A nanobody against a DUF4402 domain-containing protein from Vibrionales

The surface this nanobody covered was made of two neighbouring stretches of the target chain, part strand and part loop. It was mostly a landscape of small side chains, with serine, threonine and asparagine among valine, alanine, glycine and proline. All structures here were computed, and every effect on binding was a prediction drawn from them rather than a measurement.

Target sequence: MNTFVKITALSALTFSSMNAFAASDTFDATLEVKQAITMTRTSNLDFGIITSDRTTDVVIAQGEAGAATFTIDGGAGEVVDVAIAGTNLVNGANNVAATFDFSPTLTLTGGTAELKIGGTAEVSTATLVAGTYSASVPVDVTYQ

Starting nanobody: EVQLVESGGGLVQAGGSLRLSCVASGIDIELYTLAWYRQPPGNERDWVATINDLTINYADSVKGRFTVSRDNAKNTLYLQMNSLEPEDTATYYCWDASNDIWGQGTLVTVSS

The predicted pose of the binder on its target:
Amino acid sequence: MNTFVKITALSALTFSSMNAFAASDTFDATLEVKQAITMTRTSNLDFGIITSDRTTDVVIAQGEAGAATFTIDGGAGEVVDVAIAGTNLVNGANNVAATFDFSPTLTLTGGTAELKIGGTAEVSTATLVAGTYSASVPVDVTYQ
Amino acid sequence: EVQLVESGGGLVQAGGSLRLSCVASGIDIELYTLAWYRQPPGNERDWVATINDLTINYADSVKGRFTVSRDNAKNTLYLQMNSLEPEDTATYYCWDASNDIWGQGTLVTVSS
């Protein structure tokens, strides 16, 4: 009991447990917000030039000059997953299948990382016709 | 799941115009290579046009008459067909090159 309580007329009052009919407790409410991921493409994937009589696949390594590159910006020290599906490179009615070679995860050291994308143009299974084969290829980057 | 749904086909007189739509779900069409194909009655599918960020290309038989475009806000691919001829009679399909997914097609009949 606090020393400021005056008990001049309260000697007959019971200290009934008024708390016997009530209970209270708390819950925490939280919201986490992460820095938005942004991507800047700095180069496209270039499989180069071949002739129509080529029979072997074209391979571009991740570190090779023809690799696609992106700068990925986001939360410092965060890890991101990278997803890229294979596609068809298209020239009119003619297609060359392509698959991609990339790191499936990146750590955003200092809030940034470079993504390098190599790939394979599957020429060995295609009928080649002169012209440019191309595709738009989505790259999905998400926090773990 | 990726789905493509074509619409806008119908009967039109020669010299007329028609606009086909292909509404996509499960992808953002801005990010993909998309194409129009057509299948004349009793024949194989023929390539009509392709669109991606790098290029827009047309089959020689439709150049100058057909225009492909996309409305990214509606996630819709369009084929504007002008100066239609009986030879343009076909079922028209849209195609997603990345996922190798076809729509169900829309029939265009051009009468003389």

Numbering runs sequentially along each chain and follows no antibody scheme. At the start, the binder's CDR1 laid Leu31 and Tyr32 against target Pro138, while Thr33 touched target Val90 and hydrogen-bonded to the backbone of Ser136. Framework Trp47 covered target Gly92 and Ala93. In CDR2, Asn52 and the backbone of Asp53 bonded to target Ser134 and Ser136, respectively. In CDR3, Trp95 rested on target Val90, the backbone of Ala97 bonded to target Asn88, and Ser98 bonded to target Thr87. Each candidate carried one swap in the binder and was compared with the incumbent, the best design up to that point.

Ser98→Asn, in CDR3, was predicted to boost binding. Serine had offered only its hydrogen bond to target Thr87. Asparagine kept that bond, packed against the same residue and also reached the backbone of target Ser136, while binder Thr33 picked up contact with target Ala135. The amide probably helped by tying the two stretches of the target surface together. This candidate became the incumbent.

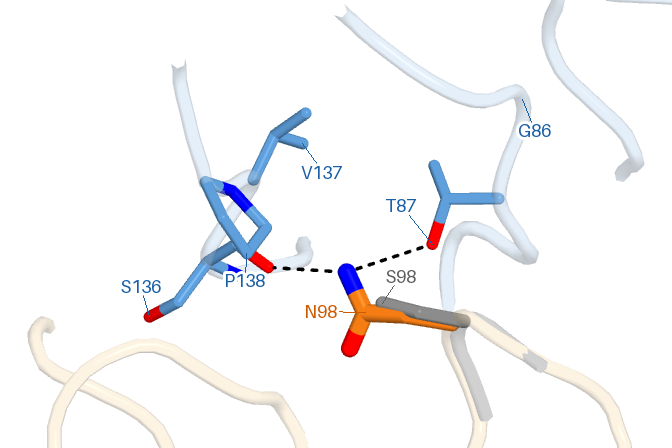
Ser98→Asn near Thr87 and Ser136, with the old side chain in gray, the new one in orange and target residues in blue. Throughout, dashed lines are the polar contacts of just the one model drawn; the text goes by what most predictions agree on, which may be fewer bonds.

Thr33→Gly, in CDR1, was predicted to diminish binding sharply. Threonine had sat against target Ala135 and bonded to the backbone of Ser136, and with glycine no reliable complex emerged. Removing the side chain presumably left a hollow and loosened the loop, so Thr33 stayed.

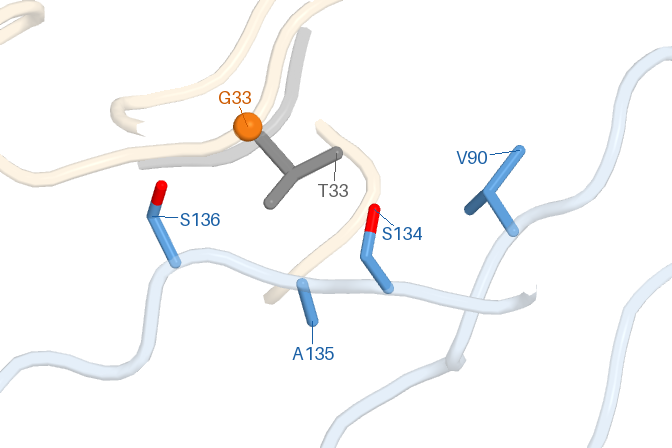
Thr33→Gly, with target Val90, Ala135 and Ser136.

With Leu54→Asn, in CDR2, predicted binding was essentially unchanged. Leucine had only grazed target Ser134, and asparagine found no lasting partner. Nearby, binder Asn52 gained packing on target Ala135 and hydrogen bonds to Ser136, but these brought no net benefit. The swap was not kept.

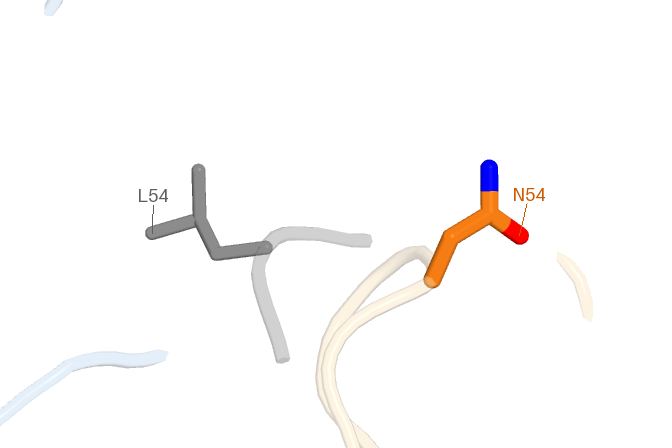
Leu54→Asn, with the old binder laid onto the new pose and no target residue near enough to draw.

Trp95→Asn, in CDR3, was predicted to diminish binding severely. The binder's indole had covered target Asn88 and Val90, and without it the nanobody could not be placed with confidence. A small polar amide was probably no substitute for a broad ring lying across the strand, and the tryptophan was retained.

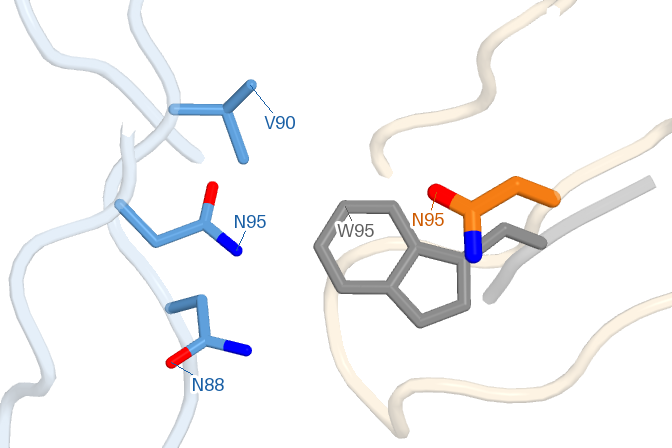
Trp95→Asn, with the target's Asn88, Val90 and Asn95.

The candidate carrying Asn98→His was predicted to diminish binding greatly. Asparagine had bridged target Thr87 and the Ser136 backbone, whereas histidine gave no dependable docking. An imidazole can form hydrogen bonds too, but the ring may have been too bulky, or its nitrogens wrongly placed, for this gap. The incumbent stood.

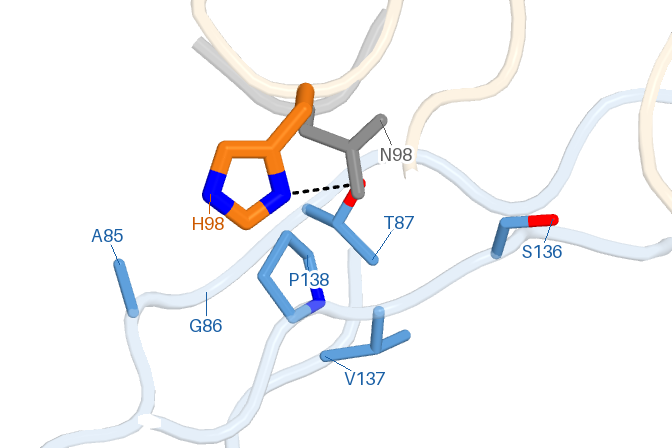
Asn98→His, with target Thr87, Ser136 and their neighbours.

For Thr33→Met, the prediction was steeply diminished binding. Threonine's contacts with target Ala135 and Ser136 gave way to an uncertain pose, and the swap was dropped. Taken with the glycine result, this suggested a space that needed filling but could not take a long, flexible side chain.

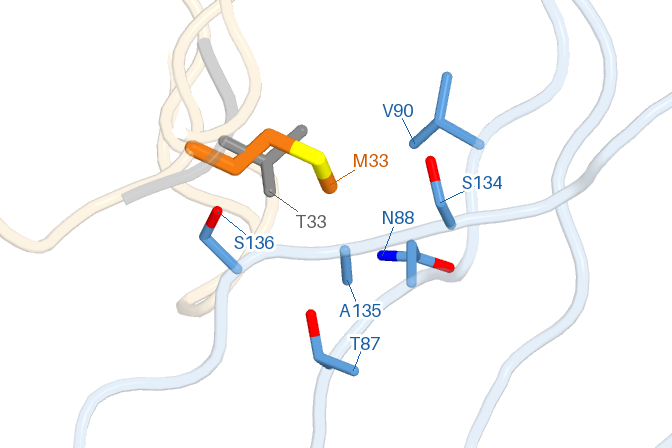
Thr33→Met, with target Asn88, Val90, Ala135 and Ser136.

Thr33→Val was predicted to boost binding. Valine has nearly the shape of threonine, with a methyl in place of the hydroxyl, so it gave up the hydrogen bond to the target's Ser136 backbone and packed on both Ala135 and Ser136. Binder Asn52 now bonded to that backbone, although Asp53 lost its bond to Ser136 and Asn98 its packing on target Thr87. Compact, branched bulk apparently mattered more here than the hydroxyl. Val33 joined Asn98 in the new incumbent.

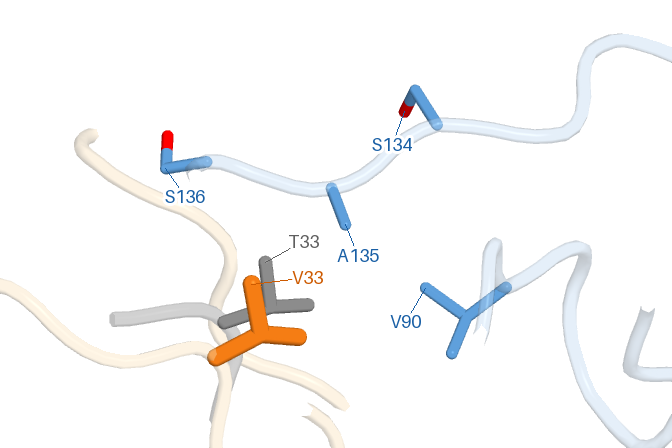
Thr33→Val, with target Val90, Ala135 and Ser136.

Ala97→Ser, in CDR3, was predicted to diminish binding drastically. Alanine had held target Asn88 through its own main chain, including a backbone-to-backbone hydrogen bond, and the serine variant had no trustworthy pose. Those contacts do not by themselves explain so large an effect, since serine has the same backbone. Perhaps the hydroxyl was crowded or buried without a partner. Alanine remained.

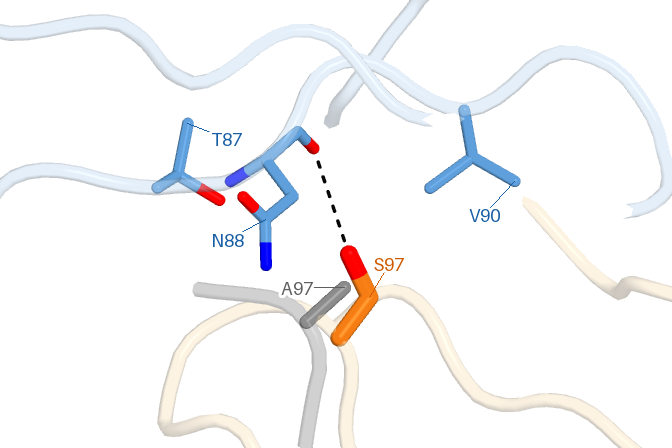
Ala97→Ser, with target Thr87, Asn88 and Val90.

Binding was also predicted to diminish heavily with Thr50→Met, in CDR2. Threonine had only brushed target Val90 and Gly92, yet methionine left the complex poorly defined and was discarded. A light contact need not mean spare room, and the longer chain may have held the two surfaces apart.

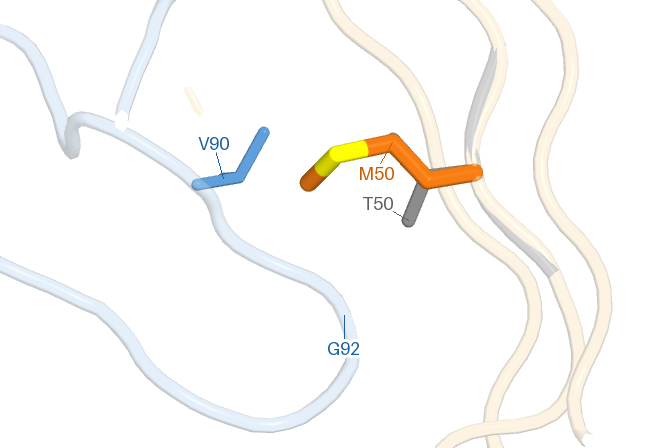
Thr50→Met, with the variant laid onto the earlier design's pose beside target Val90 and Gly92.

Ala97→Asn was predicted to diminish binding by a wide margin. No convincing arrangement replaced alanine's main-chain pairing with target Asn88. As with serine, a larger and more polar group seemed unwelcome where the two backbones approached closely, and the incumbent was unchanged.

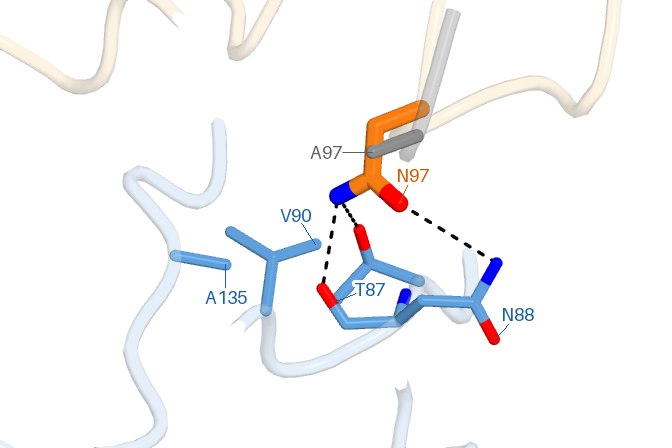
Ala97→Asn, with target Thr87, Asn88, Val90 and Ala135.

Asn98→Tyr brought a prediction of greatly diminished binding. In place of asparagine's bonds to target Thr87 and the Ser136 backbone, there was no credible binding mode. Like histidine, tyrosine probably put a rigid ring where only a short polar group fitted, and it was set aside.

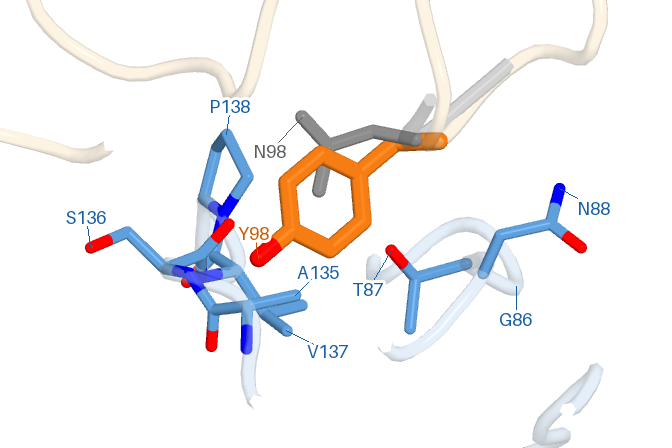
Asn98→Tyr, with the variant laid onto the earlier design's pose near target Thr87, Ser136 and Pro138.

Asn98→Gln was likewise predicted to diminish binding strongly. Glutamine carries the same amide that had linked target Thr87 and Ser136, just one methylene farther out, yet the nanobody found no secure position. Reach therefore seemed as important as chemistry, and Asn98 stayed.

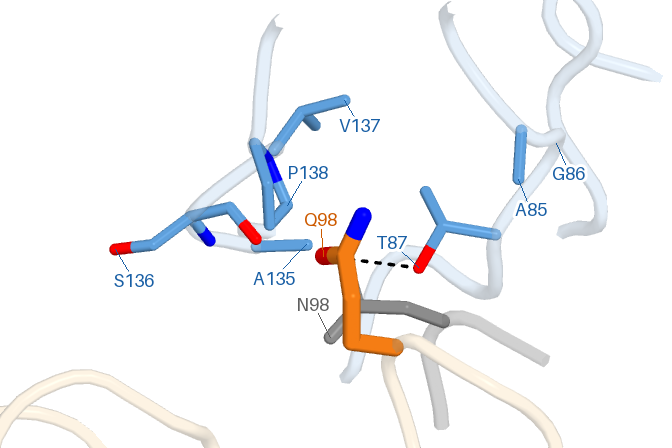
Asn98→Gln, with target Gly86, Thr87, Ser136 and Pro138.

Leu31→Arg, in CDR1, was predicted to boost binding. In the incumbent, leucine made only glancing contact with target Ser136 and Pro138. Arginine packed on Pro138, hydrogen-bonded to the backbone of Val139 and formed a salt bridge with Asp140, while binder Val33 gained contact with target Val90. Its long stem and charged tip appeared well matched to a proline followed closely by an acid. Arg31 was carried forward with Val33 and Asn98.

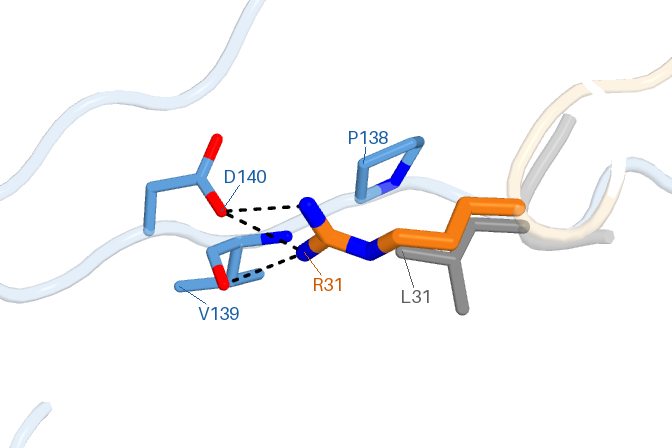
Leu31→Arg, with target Pro138, Val139 and Asp140.

Asn57→Asp, in CDR2, left predicted binding about where it was. Neither residue made persistent contact with the target, so the added negative charge presumably had little to attract or repel. The incumbent kept its asparagine.

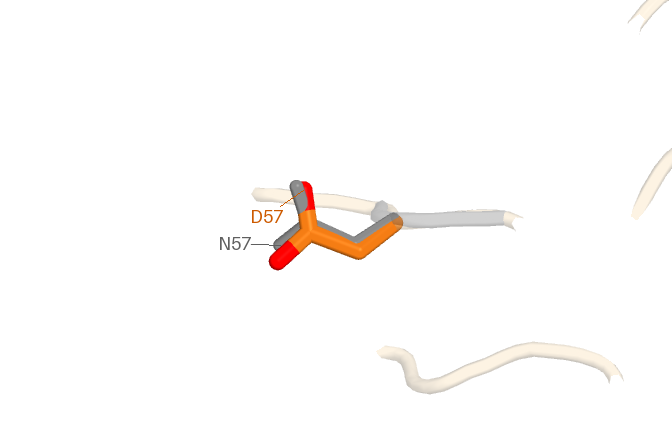
Asn57→Asp, with no target residue within drawing distance.

Asp53→Gln, in CDR2, was predicted to diminish binding. Aspartate had scarcely met target Ser136, whereas glutamine packed on it and hydrogen-bonded to it, and binder Asn52 gained a bond to it as well. However, binder Val33 lost its contact with target Val90. Exchanging nonpolar packing for polar bonds that compete with water may have been a poor trade, though the contacts did not settle this. Asp53 was retained.

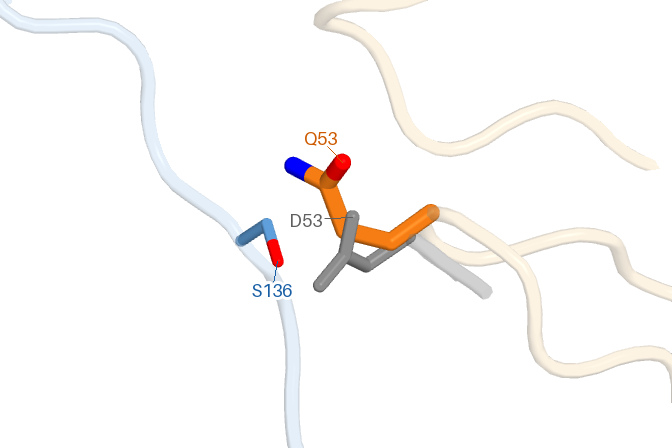
Asp53→Gln, with target Ser136.

Ala97→Arg was predicted to diminish binding profoundly. Alanine's backbone bonds to target Asn88 gave way once more to a complex too uncertain to interpret, and the swap was rejected. Serine, asparagine and arginine are all larger and more polar than alanine, so crowding, the cost of burying a polar group, or both could account for the pattern.

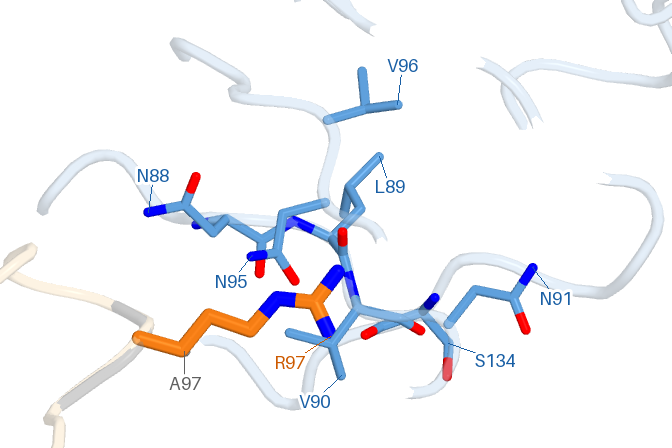
Ala97→Arg, with the variant laid onto the earlier design's pose near target Asn88, Val90 and Asn95.

The best design overall carried Leu31→Arg/Thr33→Val/Ser98→Asn. It was predicted to bind far better than the starting nanobody, although confidence in its modelled interface was only moderate.

Final nanobody: EVQLVESGGGLVQAGGSLRLSCVASGIDIERYVLAWYRQPPGNERDWVATINDLTINYADSVKGRFTVSRDNAKNTLYLQMNSLEPEDTATYYCWDANNDIWGQGTLVTVSS

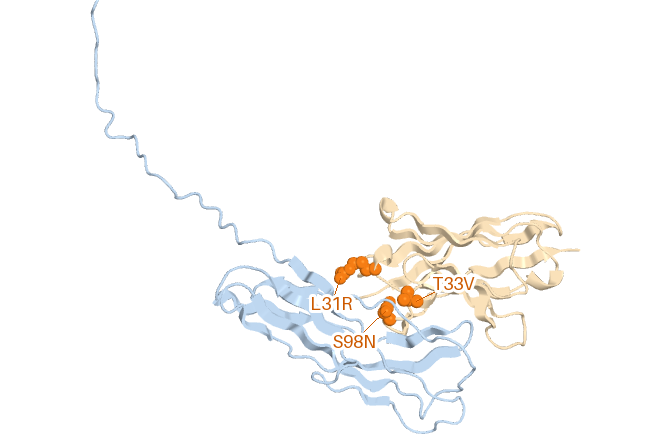
The final complex, with the target in pale blue, the binder in pale orange and the side chains that differ from the start as orange spheres.

Taken together, the predictions favored a close fit across both stretches of this surface. In CDR3 they favored a broad aromatic, Trp95, over the target's Asn88, Val90 and Asn95; a small nonpolar Ala97 whose backbone paired with target Asn88; and the short amide of Asn98 spanning target Thr87 and Ser136. In CDR1 they favored compact, branched Val33 against target Val90, Ala135 and Ser136, and long, positive Arg31 running past target Pro138 to Asp140. Binder Tyr32, Trp47 and Asn52 completed the interface but were never varied, while the swaps at binder positions 54 and 57 made little difference.

The predictions argued against stripping the side chain from binder position 33, lengthening 33 or 50 to methionine, trading the ring at 95 for a small amide, putting anything larger and polar at 97, and placing a ring or a longer amide at 98. Extra hydrogen bonds around target Ser136 were not enough in themselves, as glutamine at binder position 53 showed. What the models favored was closely matched side-chain size in the tight parts of the interface, with a complementary charge reaching out to the acid at its edge.